Substitutions in a minibinder against a gamma-butyrobetaine hydroxylase-like protein

The target was a gamma-butyrobetaine hydroxylase-like N-terminal domain-containing protein from Pseudomonadota.

Target sequence: MNPVPSEIRLSSARDMLTLTFSEHVYELSAEYLRVCSPSAEVRGHGGDWKTIAGKKSVRITAIKPVGHYAVCLHFSDGHRSGIYSWEVLYDLAQHHEQYWQRYLHALNDQELSRE

Starting binder sequence: NEKEKELEKLTEKYNKQAEKFLKVLEKLIKVAKKDEKKYEKLKKELEKEEKKLDKYAEEAFDYIVENGEGLRFPLKLTKDIFKAKDELEEILKQ

Modelled complex:
């Protein structure tokens, strides 16, 4: 059984979402959530996730519940098609370093920037 | 502070509705694969209570985004709901 978060917080700058799973606190930046979005833009074509550049300054502008199993996150760049189930959020939290480094390497390989 | 007190009110509203929803879900578990008519009646009731639960969760999240001050939304009853849903799913697989 995947954990369900016991607490959700959004930073004052709306650039950091904090989740508590089983008393462990995870900070997930809006950029990280944006570039790892479970949307067709990023994940919808099979294989590796698409590399999404230029998202360093993105912010979360809305959190919309989808039933009681997920949230839809809206971002300041207009992206709002990602539905983040608690399972997806836990996976992103647990593998943050792995996915983040994979993203940074992909940016470098394609000569793209977070800026 | 005043914003934390207001979110606490929204959270309590959500929690009361989550308790209601959970009670209906527990009744569904008791009748699953045993009483089809009662199951269908309770499933309709569950859908009604779920819409209210979604509405109250949205109100709380909207408040968090509007105020952006690191406000906390505890999800304790959501965990209980997922546990009950998993139990129901296992029964229905039999």
């Amino acid at each position: 059984m995947n954990p369900v978060p016991s607490e959700i917080r959004l930073s004052s700058a709306r650039d950091m979402l904090t989740l508590t799973f089983s008393e462990h606190v995870y900070e997930l930046s809006a950029e990280y959530l944006r570039v790892c979005s479970p949307s067709a833009e990023v994940r919808g074509h099979g294989g590796d996730w698409k590399t999404i550049a230029g998202k360093k300054s993105v912010r979360i502008t809305a959190i919309k519940p989808v039933g009681h199993y997920a949230v839809c996150l809206h971002f300041s760049d207009g992206h709002r098609s990602g539905i983040y189930s608690w399972e997806v959020l836990y996976d992103l939290a647990q593998h943050h370093e792995q996915y983040w480094q994979r993203y940074l390497h992909a940016l470098n390989d394609q000569e793209l920037s977070r800026e | 502070n005043e914003k934390e007190k207001e979110l606490e009110k929204l959270t309590e509203k959500y929690n009361k509705q989550a308790e209601k929803f959970l009670k209906v879900l527990e009744k569904l578990i008791k009748v699953a694969k045993k009483d089809e008519k009662k199951y269908e009646k309770l499933k309709k009731e569950l859908e009604k209570e779920e819409k209210k639960l979604d509405k109250y969760a949205e109100e709380a999240f909207d408040y968090i985004v509007e105020n952006g001050e690191g406000l906390r939304f505890p999800l304790k009853l959501t965990k209980d709901i997922f546990k009950a849903k998993d139990e129901l799913e296992e029964i229905l697989k039999q």

All structures, and all effects on binding, were computed rather than measured.

1. Mutant Val65Phe/Gly68Ser/Asp86Gln had diminished predicted binding and was set aside. In binder helix 2, Val65 had rested against target Leu10, Ala62 and Ile63; phenylalanine lost Ile63 and reached Arg14 and Thr61. Although Ser68 hydrogen-bonded to target Arg14, binder Glu66 lost its bond there, and binder Phe82 left target His68 and Trp86. The ring may have been too bulky, but its effect was not isolated.

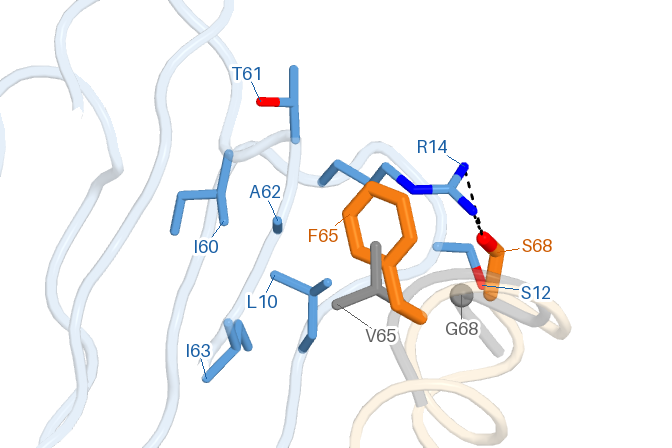
Val65Phe/Gly68Ser near target Leu10, Ser12, Arg14 and Ile63, with old side chains gray, new ones orange and target residues blue. These views use one predicted model apiece and draw its polar contacts as dashes; the description keeps to bonds found in a majority of the models.

2. With Glu58Leu/Asp62Phe/Leu75Phe applied, predicted binding fell sharply, and the parent sequence was kept. The variant could not be placed reliably on the target. Both acids had formed salt bridges with target Lys64, which hydrophobic residues cannot replace. Leu75 had also fitted against target Pro5, Ser6, Ile8 and Trp86, so either site could have contributed.

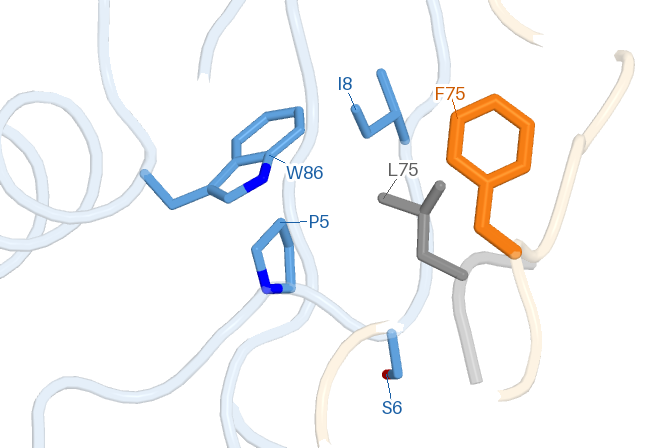
Leu75Phe, laid onto the parent's pose, near target Pro5, Ser6, Ile8 and Trp86.

3. Here Glu69Lys/Leu71Ile/Lys79Ala lowered modelled binding and was discarded. Before and after, binder positions 69 and 71 only grazed the target strand around Arg9, and position 79 only grazed target Val4. These contacts did not explain the decline.

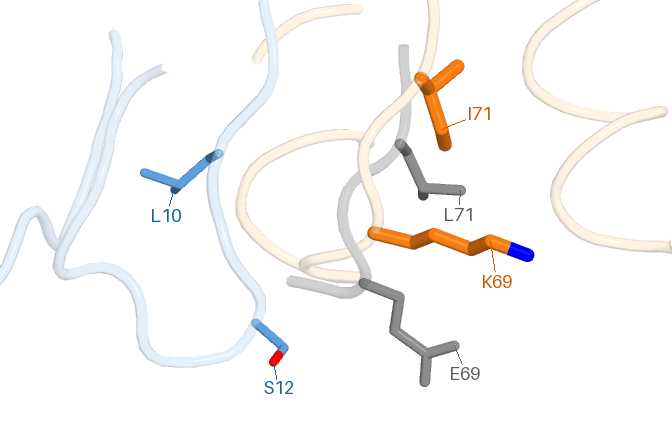
Glu69Lys/Leu71Ile near target Leu10 and Ser12.

4. Mutant Lys85Glu showed enhanced predicted binding and became the parent sequence. Both side chains, in binder helix 3, lay against target His68 and hydrogen-bonded to it. Charge was therefore a plausible explanation, since a histidine that donates a hydrogen bond or is partly protonated would suit a carboxylate better than a cation.

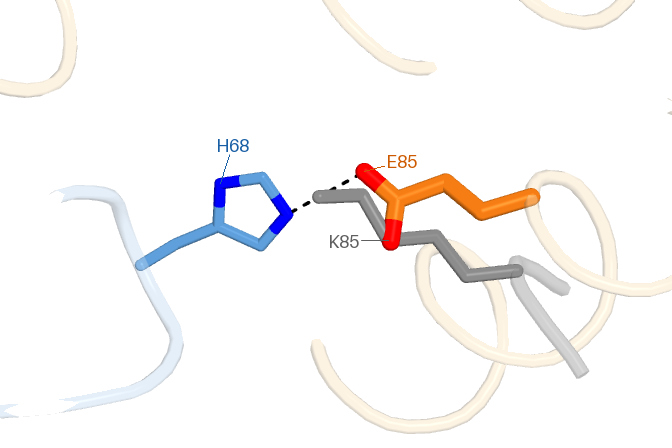
Lys85Glu beside target His68.

5. With Val65Phe/Gly68Ser/Glu69Asp applied, computed binding was reduced, and the parent sequence stood. Phe65 again lost target Ile63, while Ser68 bonded to target Arg14 and binder Glu66 ceased to. Asp69 also lacked the backbone pairing that Glu69 had made with target Leu10. The wider reach of phenylalanine apparently did not offset these losses.

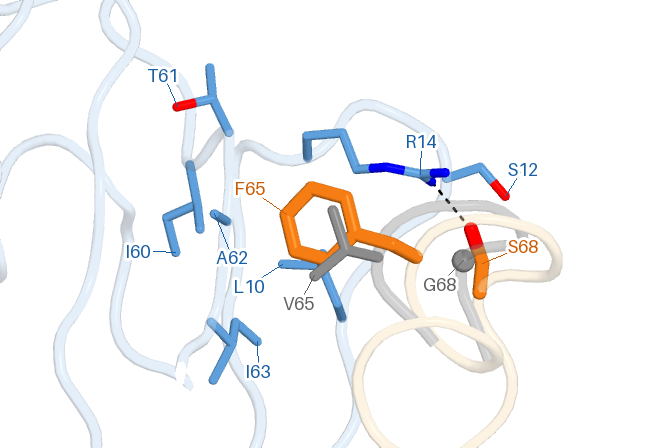
Val65Phe/Gly68Ser near target Leu10, Arg14 and Ile60 to Ile63.

6. Here Glu50Asp/Gly68Ile/Glu85Tyr greatly lowered predicted binding and was rejected. No dependable complex emerged. Possible causes included removal of the carboxylate facing target His68 and strain from a branched residue replacing glycine in the binder loop.

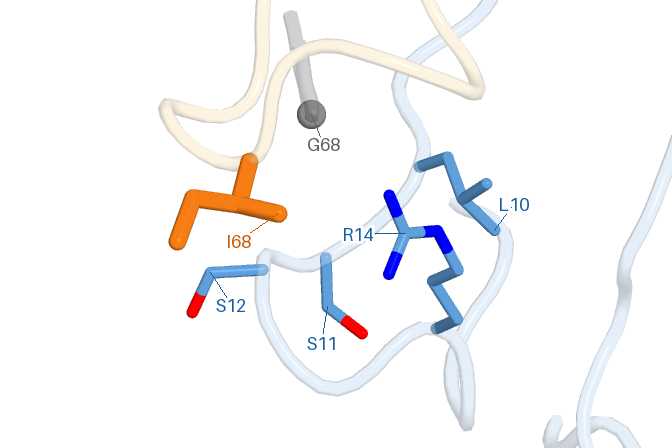
Gly68Ile near target Leu10, Ser11, Ser12 and Arg14.

7. Mutant Asn67Tyr/Phe73Arg/Leu75Trp had diminished modelled binding and was not retained. Arg73 kept the backbone pairing with target Ser6 but lost the ring's packing against target Ser6, Ile8 and Trp86. Trp75 extended onto the latter two, while binder Phe82 lost target Val4 and Tyr67 remained peripheral. A charged side chain probably suited this hydrophobic patch poorly.

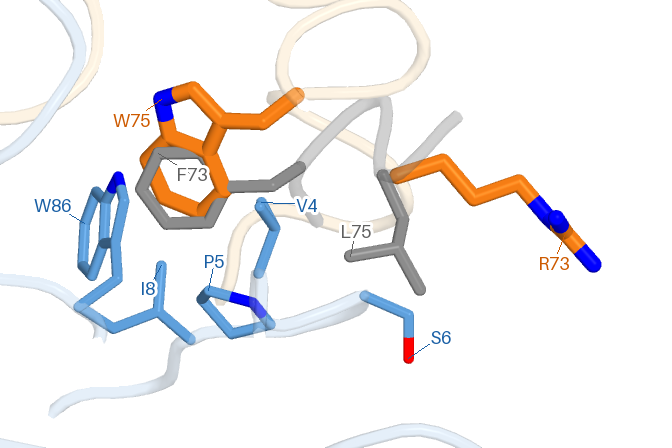
Phe73Arg/Leu75Trp near target Val4, Ser6, Ile8 and Trp86, with the old binder laid onto the new pose.

8. With Phe61Val/Arg72Asp/Glu85Leu applied, expected binding dropped steeply, leaving the parent sequence in place. The variant's placement was uncertain. Phe61 had covered target Ile8, Ile63, Pro65 and Val71, a surface that valine was probably too small to fill. Asp72 might also have repelled target Glu7, and Leu85 offered no side-chain hydrogen bond to target His68.

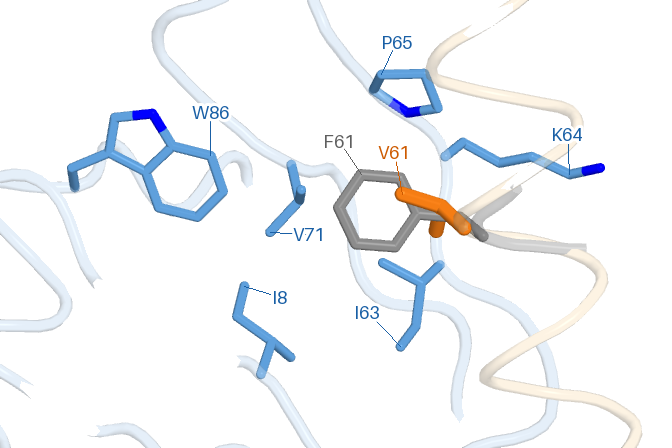
Phe61Val, laid onto the parent's pose, near target Ile8, Ile63, Pro65 and Val71.

9. Here Leu53His lowered predicted binding and was dropped. Leucine in binder helix 2 had scarcely reached target His68, whereas histidine lay against it and formed a hydrogen bond. Binder Glu85 lost its hold on that residue, suggesting that the new partner had displaced a more useful one.

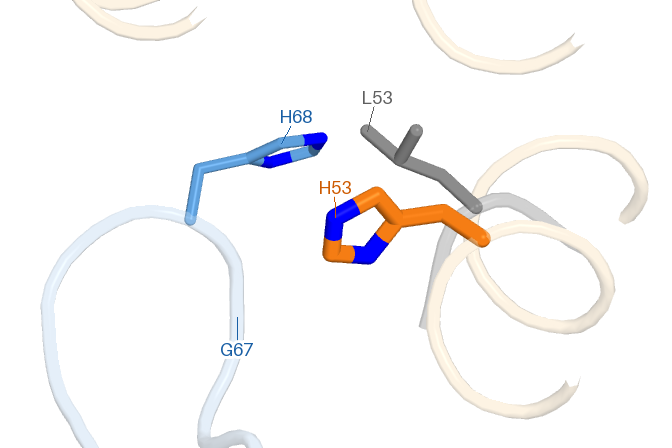
Leu53His near target Gly67 and His68.

10. Mutant Glu85Arg showed diminished computed binding, so glutamate stayed. Arginine still hydrogen-bonded to target His68 but no longer packed against it. Together with the lysine comparison, this suggested that positive charge was unfavorable here.

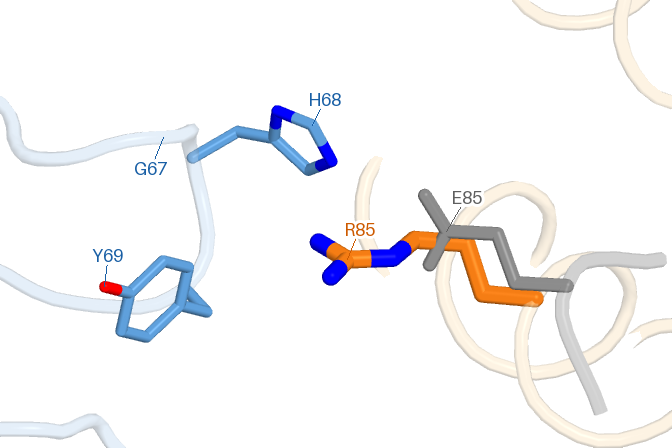
Glu85Arg near target Gly67, His68 and Tyr69.

11. With Leu53Thr/Glu58Trp/Val65Asp applied, predicted binding was greatly reduced, and the variant was abandoned. No reliable bound arrangement was obtained. Trp58 could not sustain the salt bridge to target Lys64, and Asp65 would have put a charge against hydrophobic target Leu10, Ala62 and Ile63, probably at a cost in desolvation.

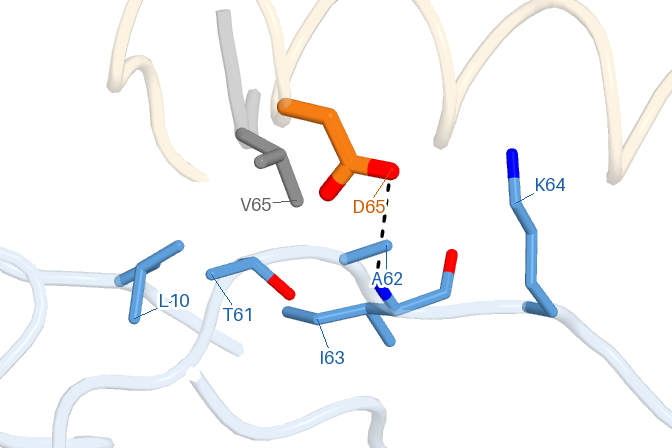
Val65Asp near target Leu10 and Thr61 to Lys64.

12. Here Tyr14Gln/Glu50Met/Glu66Ile lowered modelled binding and was not carried forward. Met50 settled against target Gly67 and His68, Ile66 kept the backbone hydrogen bond to target Arg14, and binder Glu69 gained a salt bridge to target Arg9. Gln14 lost only a marginal contact with target His68, so the contacts left the result unexplained.

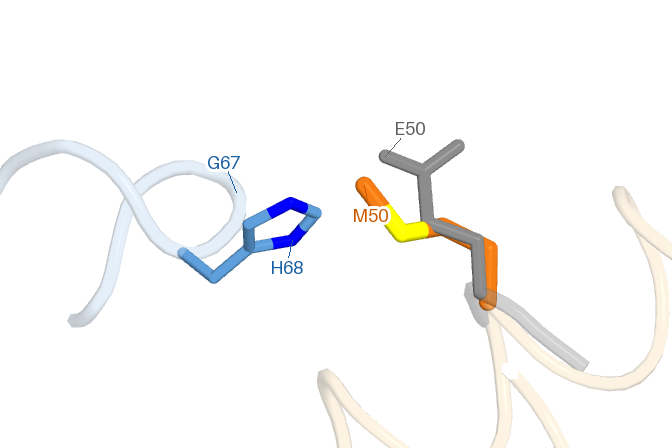
Glu50Met near target Gly67 and His68.

13. Mutant Gly68Trp roughly preserved predicted binding and did not replace the parent sequence. Where glycine had only skimmed the target, tryptophan lay against target Arg14, but binder Glu66 lost its backbone hydrogen bond to that residue. Gain and loss may have cancelled.

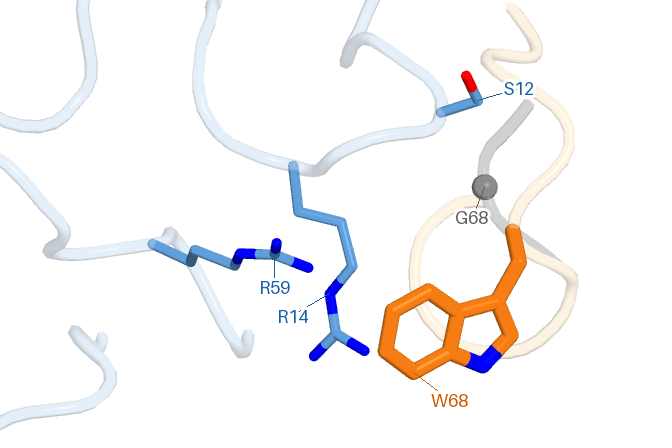
Gly68Trp near target Ser12, Arg14 and Arg59, with the old binder laid onto the new pose.

14. With Leu75Phe applied, computed binding was about the same, and leucine was kept. Phenylalanine retained contact with target Val4 and added Ser6. This tolerance pointed to the lost acids as the problem in round 2, although position 75 had sat differently in that earlier parent.

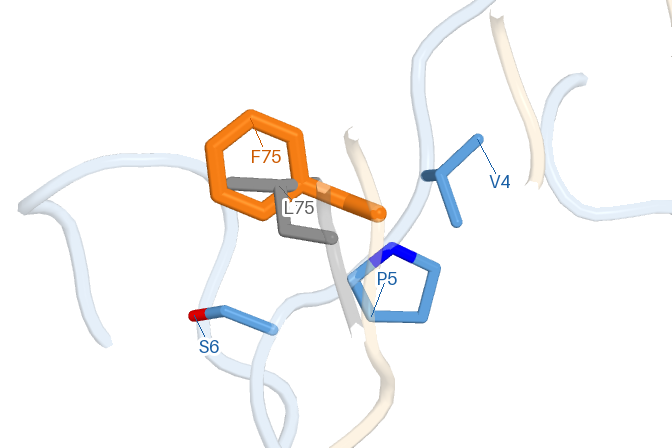
Leu75Phe near target Val4, Pro5 and Ser6.

15. Here Glu69Arg/Phe73Ile/Glu85Leu kept predicted binding roughly steady and was not adopted. Ile73 preserved the backbone pairing with target Ser6 and the packing against target Ile8 and Trp86, suggesting that an aliphatic residue could serve. Arg69 lost the backbone pairing with target Leu10, and Leu85 hardly reached target His68. Either these losses were compensated, or avoiding a cation at position 85 mattered more than its hydrogen bond.

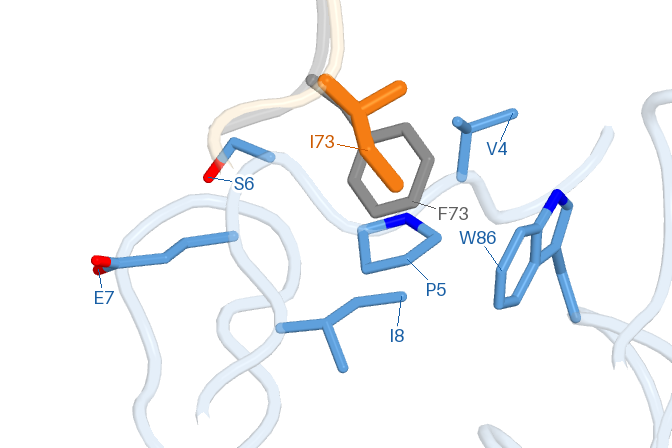
Phe73Ile near target Pro5, Ser6, Ile8 and Trp86.

16. Mutant Asn67Gln/Gly70Thr/Thr78Leu had enhanced modelled binding and became the parent sequence. Thr70 lay against target Glu7 and Arg9, which glycine had only brushed, and binder Ile64 gained contact with target Ile8. Gln67 made no stable contact, and Leu78 touched target Val4 more lightly than threonine had. Threonine favors extended backbones and may have suited position 70 beside the target strand, though it was not tested alone.

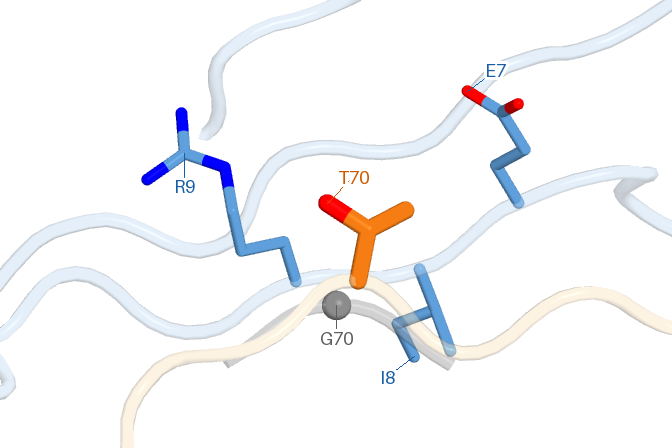
Gly70Thr near target Glu7, Ile8 and Arg9.

17. With Asp54Val/Gly68Pro/Leu75Gln applied, predicted binding was enhanced, and all three substitutions were retained. Val54 packed against target Pro65 and Gly67, which aspartate had barely reached. Pro68 met target Ser12 and made a backbone hydrogen bond to target Arg9, perhaps stiffening the binder loop. Gln75 kept leucine's contacts and added a hydrogen bond to the backbone of target Val4. Elsewhere, binder Glu66 formed a salt bridge with target Arg14, and binder Glu50 and Leu53 engaged target His68 as binder Ile81 left it. The gain could not be assigned to any one substitution.

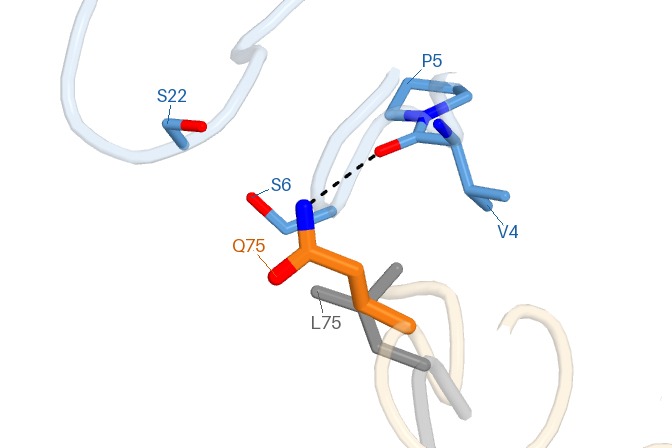
Leu75Gln near target Val4, Pro5, Ser6 and Ser22.

The best design carried Asp54Val/Asn67Gln/Gly68Pro/Gly70Thr/Leu75Gln/Thr78Leu/Lys85Glu. Its predicted binding was far better than that of the starting binder, and its interface was modelled with confidence.

Final binder sequence: NEKEKELEKLTEKYNKQAEKFLKVLEKLIKVAKKDEKKYEKLKKELEKEEKKLVKYAEEAFDYIVEQPETLRFPQKLLKDIFKAEDELEEILKQ

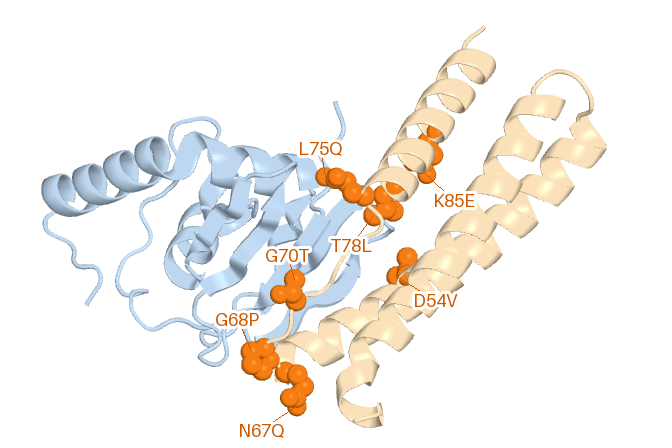
The final complex, with the target pale blue, the binder pale orange and side chains that differ from the start as orange spheres.

Overall, the predictions favored hydrophobic binder residues at the heart of the interface: a large one at position 61 for target Ile8, Ile63, Pro65 and Val71, a compact one at 65 for target Leu10, Ala62 and Ile63, and phenylalanine or isoleucine at 73 for target Ile8 and Trp86. Binder Phe82, never varied, covered target Val4, Tyr69 and Trp86. Around this core, the favored design placed acids at 58 and 62 opposite target Lys64, Glu66 opposite target Arg14, Arg72 opposite target Glu7 and Glu85 opposite target His68, while its loop paired with the backbone of target Ser6 and Ile8.

Binder Val54, Pro68, Thr70 and Gln75 were favored in combinations, and most preferences likewise rested on grouped substitutions. Single substitutions argued against a cation at binder position 85 or a competing histidine at 53. Less directly, the predictions disfavored charge at 65 or 73, phenylalanine at 65, a small residue at 61 and removal of the acids facing target Lys64.